The target is phosphopantetheine adenylyltransferase from Nitrososphaerota.

Target sequence: MARFSVVATGGTFDEIHAGHIALLQKAFEVGQKVIIGVSSDEFAYKNKGKKLNYDFEQRVQNLRKTIKAEFGDVDYVIAKLDNHFGPAVTTGDVQALVASSETQSKGGLLNEIRAEKGLKPVQVIAVDLVKAEDGQPISSSRIRRGEIDKQGRLLKDDSRGLNNS

Starting nanobody, numbered sequentially along the chain: QVQLQESGGGLVQPGGSLRLSCAASGFTIDNDIMSWVRQAPGKGLEVVSDIDGEYGIAYYADSVRGRFTISRDNAKNTLYLQMNSLKPEDTAVYYCAKSSPFGIDDDSDYRGPGTQVTVSS

Co-folded model of the target and the binder:
Amino acid sequence: MARFSVVATGGTFDEIHAGHIALLQKAFEVGQKVIIGVSSDEFAYKNKGKKLNYDFEQRVQNLRKTIKAEFGDVDYVIAKLDNHFGPAVTTGDVQALVASSETQSKGGLLNEIRAEKGLKPVQVIAVDLVKAEDGQPISSSRIRRGEIDKQGRLLKDDSRGLNNS
Amino acid sequence: QVQLQESGGGLVQPGGSLRLSCAASGFTIDNDIMSWVRQAPGKGLEVVSDIDGEYGIAYYADSVRGRFTISRDNAKNTLYLQMNSLKPEDTAVYYCAKSSPFGIDDDSDYRGPGTQVTVSS
């Protein structure tokens, strides 16, 4: 496997769940240093159109705690995102973007932007979405609505139900 | 309140053209990455094109490059896909989508219900 010096990934990280863990795990697997973009409150509001459960400081604190618990002492920095990609991935020495399979085309778009700036293209590393028990992707919105927990287990349907396991 | 509504699909002969529209509400499309995504019968989702709000730069899948053009009208908050030189393999449901820029979208990317495009003799 190729080892990248600097890898980027990102998100809003409001209700951190198994899907975020899979993304981060791949990033730390392939990158010596990982830049993690975290949406500012203002940008997240514009981009999502909805209010989040946690503000930026809380989301960063939750993310740091999660990374420590899941991966231990790994080399990363958090960058605040006030726009789509942030300056770290449009001006820096980033070599790879770790993204979900839903968003891997965004690497192509980023590389068009980087070419306009005279920068080398990044390699895109795709990660499959993690599905909940109902076969649909885990998402922070579903967690906020109380439909599933952070591991994708259903909370609304027969949660009290009979155990056949 | 993010809503996306596609229109403009239909039946067309090979070599024909169609223009898809996507009306957006609940956000301003010039602040986002907007996409057209399609699903052909029996196949997975394919991102056809993206357009960046900040730089206005577009990306196209190789399968449509040179034939399709993504554009937007910020005053109408509407995204477009001009599809020329259509081929039978372009037959799919076409979705307009609002996407996150990096990894796992915390609130699943929004997309509309889709519009059917059928290219057949």

Every structure and binding effect here is a computer prediction, not a measurement.

The first trial makes the change D107G in the binder's CDR3, and predicted affinity falls. Asp107 has no stable contact with the target, and the glycine only grazes target Lys48, so the contacts do not explain the loss. The starting design remains the running best.

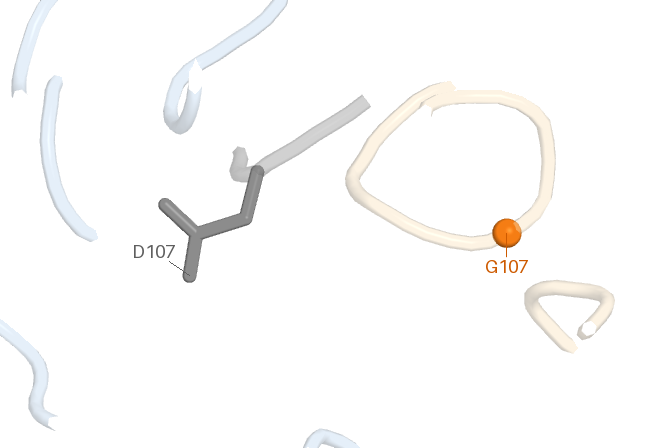
D107G, with the old binder overlaid on the new pose, the old side chain gray and the new residue orange; target residues, blue in close-ups, are too distant to appear here. Each close-up shows one of several predicted models, with close polar atoms joined by dashes; the description keeps to bonds found in a majority of the models.

Trial 2 pairs D32S in CDR1 with G53A in CDR2. Predicted affinity is about the same, and neither change is kept. Binder residue 32 trades a backbone hydrogen bond to target His84 for light contact with Asn47 and His84, while residue 53 stays unengaged. Elsewhere, binder Phe102 gains hydrogen bonds but loses packing, which may even out.

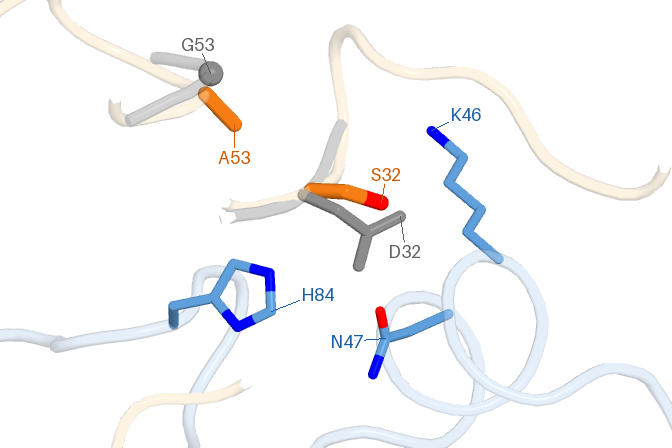
D32S and G53A, shown with target Lys46, Asn47 and His84.

With P101L in CDR3, trial 3 sees predicted affinity rise. The proline rests against target His84 and Phe85. Leucine reaches target Phe85, Val89, Leu97 and Lys106, and its backbone hydrogen-bonds to Thr103. A longer, more flexible hydrocarbon side chain probably fills this largely nonpolar patch better. Leu101 joins the running best.

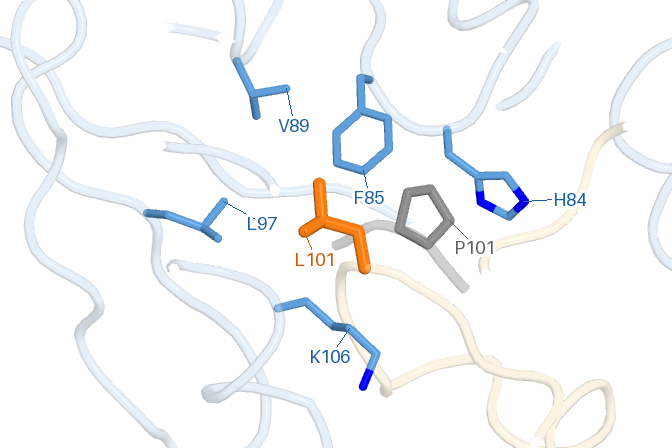
P101L among target His84, Phe85, Val89, Leu97 and Lys106.

Trial 4 brings E54Y and I57T to CDR2, and predicted affinity rises. Binder residue 54 lies against target Asn83 before and after. Thr57 keeps the isoleucine's contacts with target Glu112, Ile113 and Glu116, adds Leu109, and hydrogen-bonds to Glu116. Its methyl and hydroxyl plausibly suit a helix face that mixes hydrophobic and acidic groups, though either change could be responsible. Both are carried forward.

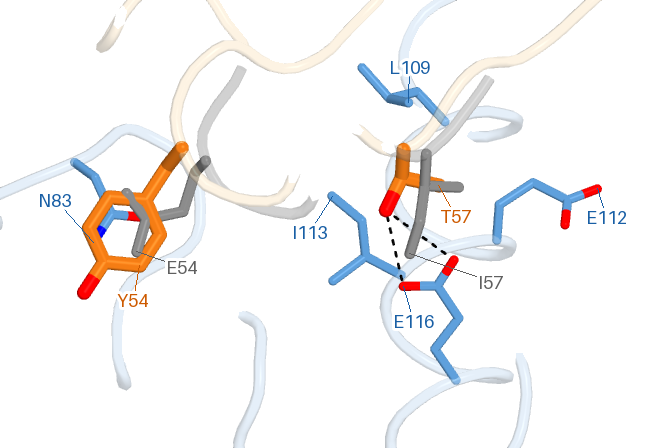
E54Y and I57T with target Asn83, Leu109, Glu112, Ile113 and Glu116.

G26M, T57N and L101S come together in trial 5, where predicted affinity falls. Binder residue 26 makes no lasting contact either way. Asn57 still hydrogen-bonds to target Glu116 but packs only against Ile113, and Ser101 gives up the leucine's hold on target Phe85, Val89 and Leu97. Lost hydrophobic packing is a likely cause, and the set is dropped.

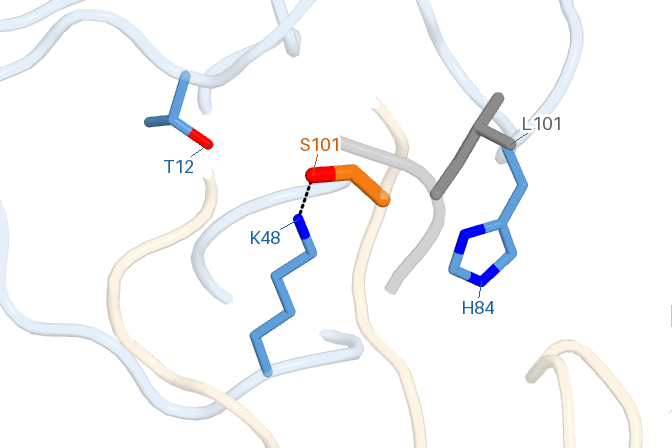
L101S near target Thr12, Lys48 and His84, with the old binder overlaid on the new pose.

Trial 6 tests S35R, A58V and F102L. Predicted affinity falls, so the running best stands. Binder Phe102 touches target Thr9, Gly10, Val89 and Leu97 and pairs its backbone with that of target Ser100. Leucine retains only Leu97 of these, adding target Phe85 and Thr103. Binder Arg35 hydrogen-bonds to target Ser105 and Val58 stays peripheral, while the salt bridge from binder Asp50 to target Lys106 disappears. Losing either the ring or that charge pair could matter.

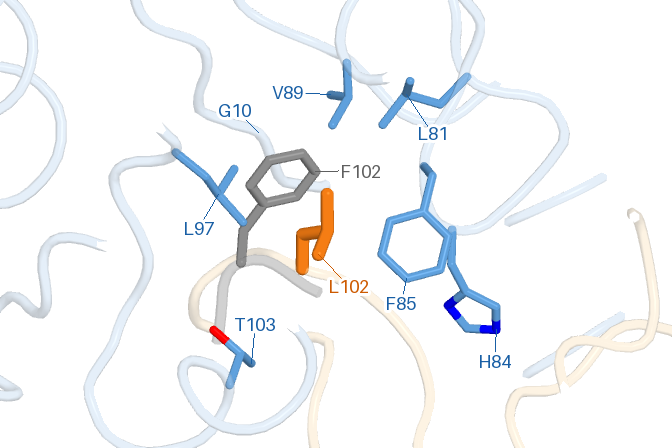
F102L with target residues including Gly10, Phe85, Val89, Leu97 and Thr103.

In trial 7, F102V and G103K, predicted affinity falls. Val102 contacts only target Gly10, apparently too short to span the site as phenylalanine does. Lys103 settles against target Glu102, where the glycine only skimmed the surface, but this does not appear to compensate. Neither change is retained.

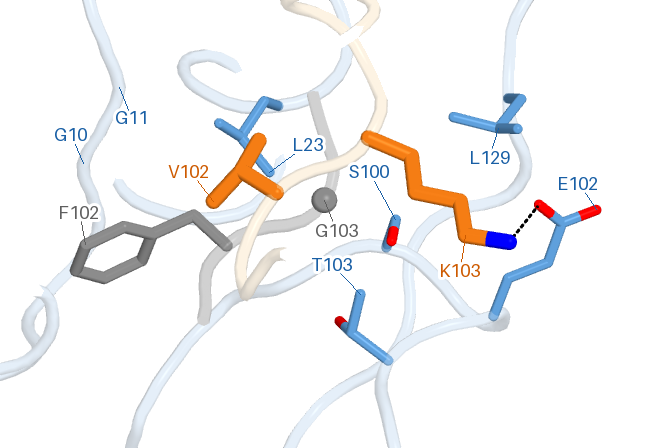
F102V and G103K near target Gly10, Ser100, Glu102 and Thr103.

Trial 8 puts two prolines into CDR2, D52P and Y55P, and predicted affinity falls. Binder residue 52 keeps target Phe85 and Leu109 but loses Ile113. Residue 55 loses target Phe85, Ile113 and Lys117, and binder Thr57 no longer packs against Ile113 or Glu116. Proline restricts the backbone and lacks an amide hydrogen, so the pair may distort the loop. Both are discarded.

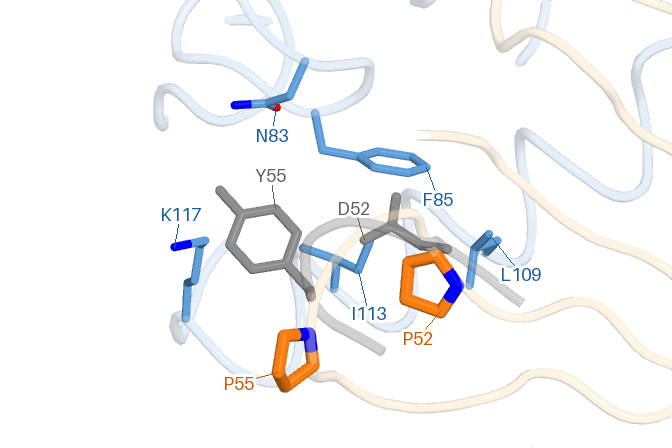
D52P and Y55P with target Asn83, Phe85, Leu109, Ile113 and Lys117.

Y59L and G103R make up trial 9, and predicted affinity falls below that of the running best. Leu59 preserves the tyrosine's contacts with target Gly108 and Leu109 and adds Glu112. Arg103 replaces the glycine's faint contacts with a salt bridge to target Glu102. However, binder Phe102 loses target Leu97 and its backbone bond to target Ser100, suggesting that a new charge pair may not repay disturbing a neighbour.

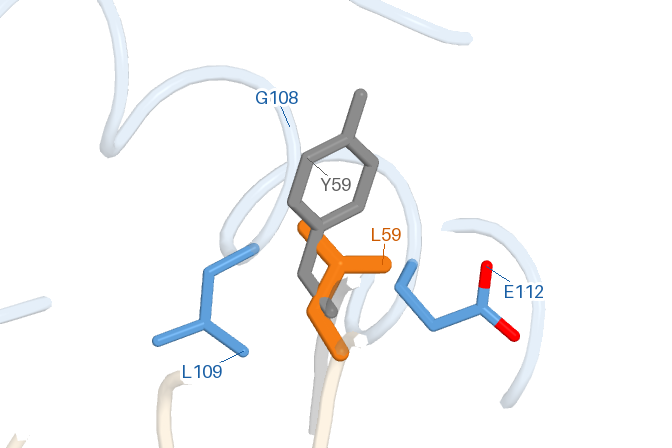
Y59L beside target Gly108, Leu109 and Glu112.

Trial 10 combines N31S, D52F and T57G. Predicted affinity falls sharply, and none is kept. Gly57 forfeits nearly all the threonine's contact with the target helix, including the Glu116 hydrogen bond. Ser31 loses target Phe43, and the bulkier Phe52 exchanges target Ile113 for His84. A looser hold on the helix is a reasonable explanation, but the three effects cannot be separated.

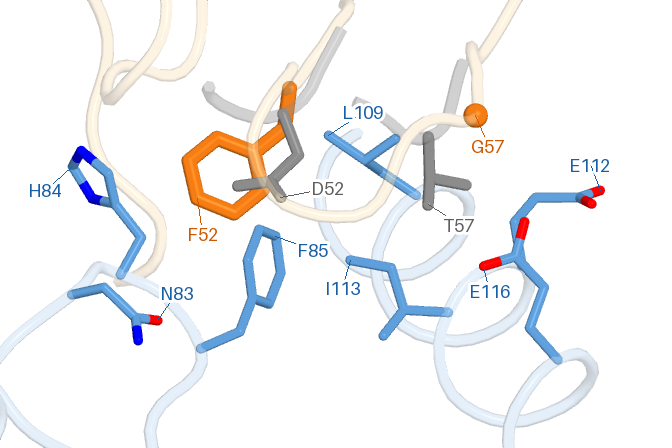
D52F and T57G with target residues including His84, Phe85, Leu109, Ile113 and Glu116.

After Y54R and Y55H in trial 11, predicted affinity is essentially unchanged, and the running best stays. Arg54 meets target Asn83 as the tyrosine does, whereas His55 loses target Phe85, Ile113 and Lys117. Those contacts therefore seem dispensable, unless the arginine offsets their loss. This suggests that the double proline result reflects more than the removal of Tyr55.

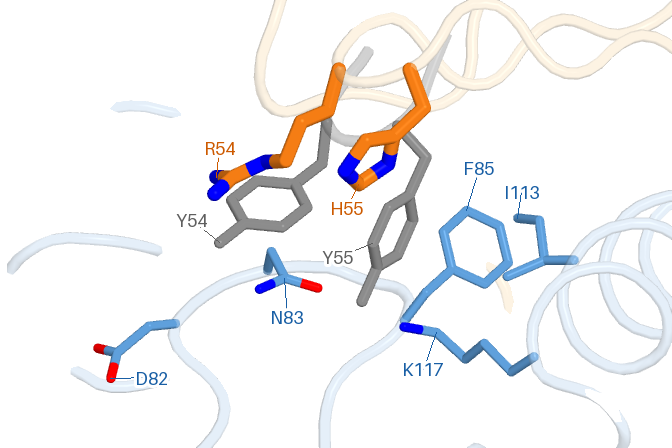
Y54R and Y55H with target Asp82, Asn83, Phe85, Ile113 and Lys117.

Trial 12 makes D106P and S108D in CDR3, and predicted affinity rises. Pro106 keeps contact with target Ser139 but surrenders the aspartate's hydrogen bond to Ser141 and salt bridge to Arg144. Binder residue 108, previously unengaged, now forms a salt bridge with target Lys48. The acid may be better placed there, or proline may steady the loop. Both changes enter the running best.

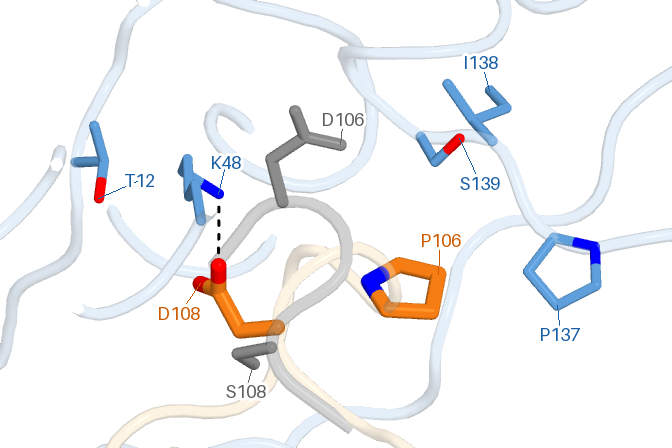
D106P and S108D near target Lys48, Ile138 and Ser139, with the old binder overlaid on the new pose.

Y54F, S100G and D109N follow in trial 13. Predicted affinity rises, and all three are adopted. Phe54 still rests on target Asn83, while binder residues 100 and 109 only brush the target before and after. Binder Phe102 gains contact with target Leu81, perhaps because glycine lets the loop adjust, but the contacts otherwise explain little.

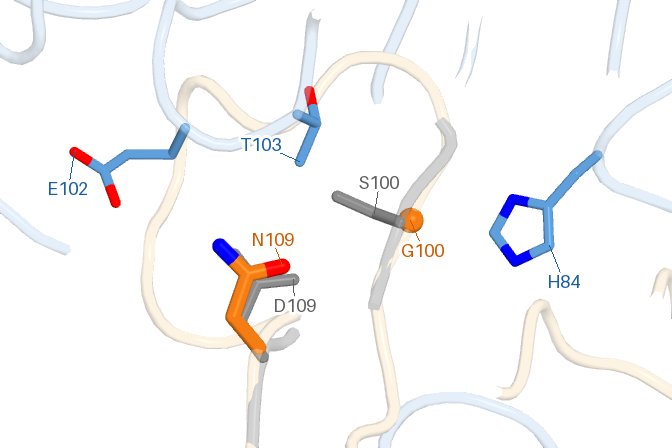
S100G and D109N with target His84, Glu102 and Thr103.

Trial 14 introduces D50W and F54H, and predicted affinity falls steeply. Trp50 lies against target Ser105, Lys106 and Leu109 but cannot replace the aspartate's salt bridge to Lys106. His54 barely reaches target Asn83, and binder Ser35 and Tyr55 lose hydrogen bonds to target Lys106 and Lys117, respectively. Putting bulk where the lysine had a countercharge probably contributes. The running best is unaltered.

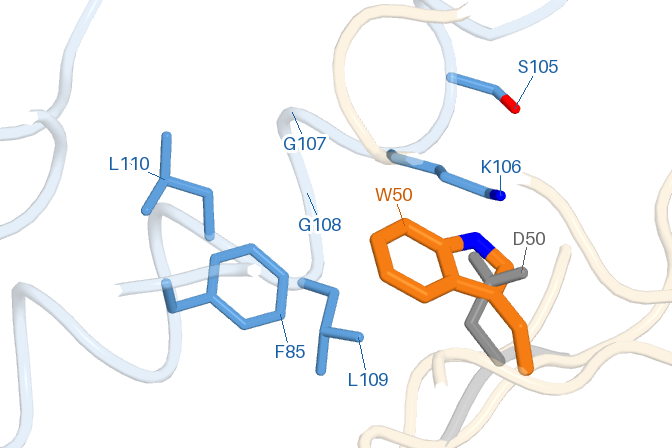
D50W beside target Phe85 and the stretch from Ser105 to Leu110.

With L101R, G103P and D108F in trial 15, there is a large fall in predicted affinity. Arg101 leaves the hydrophobic patch for target Ala44 and Lys48. Pro103 touches target Thr9 and Gly10 but lacks the glycine's backbone bond to target Ser100, and Phe108 loses the Lys48 salt bridge. The binder's pose shifts, plausibly because several anchors go at once, and the changes are rejected.

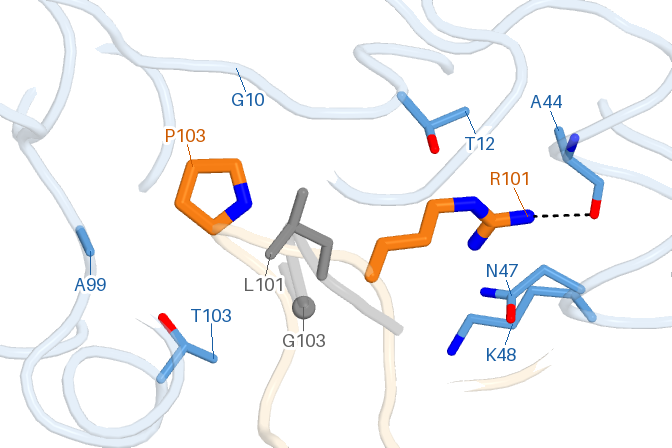
L101R and G103P near target Gly10, Ala44 and Lys48, with the old binder overlaid on the new pose.

The best design overall is the one from trial 13, with predicted affinity far above the start. It carries E54F, I57T, S100G, P101L, D106P, S108D and D109N, and its interface is modelled with confidence.

Final sequence: QVQLQESGGGLVQPGGSLRLSCAASGFTIDNDIMSWVRQAPGKGLEVVSDIDGFYGTAYYADSVRGRFTISRDNAKNTLYLQMNSLKPEDTAVYYCAKSGLFGIDPDDNYRGPGTQVTVSS

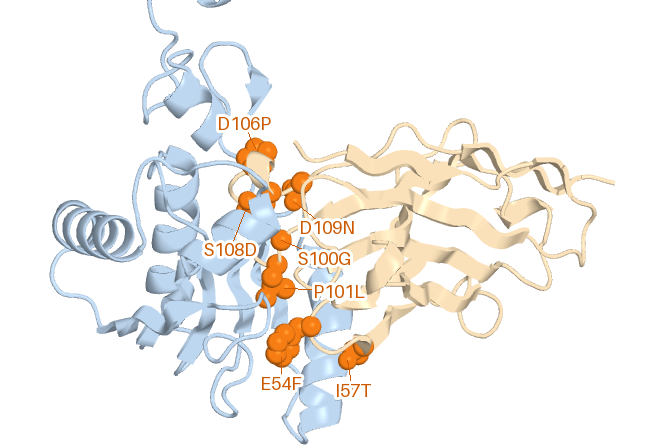
The final complex, with the target pale blue, the binder pale orange and side chains that differ from the start as orange spheres.

Against this target, the predictions favor a hydrophobic CDR3 core followed by acidic residues. Binder Leu101, the only gain traced to a single change, covers target Phe85, Val89 and Leu97. Aromatic Phe102 spans target Thr9, Gly10, Leu81 and Leu97, Gly103 stays small, and Ile104 meets target His20 and Leu23. Around binder Pro106, Asp105 hydrogen-bonds to target His17 and Ser140, Asp107 now pairs with target Lys50 and Arg144, and Asp108 pairs with Lys48.

Along the target helix, they favor an acid at binder position 50 facing Lys106 and a threonine at 57 that both packs and hydrogen-bonds to Glu116. Binder Ile33, Asp52 and Tyr59 add packing around target Leu109, while positions 54 and 55 seem more tolerant.

The features to avoid are inferred mostly from combined changes: polar residues at 101, smaller side chains at 102, long basic residues or proline at 103, paired prolines in CDR2, glycine at 57 or 107, and loss of the charge partner for target Lys106.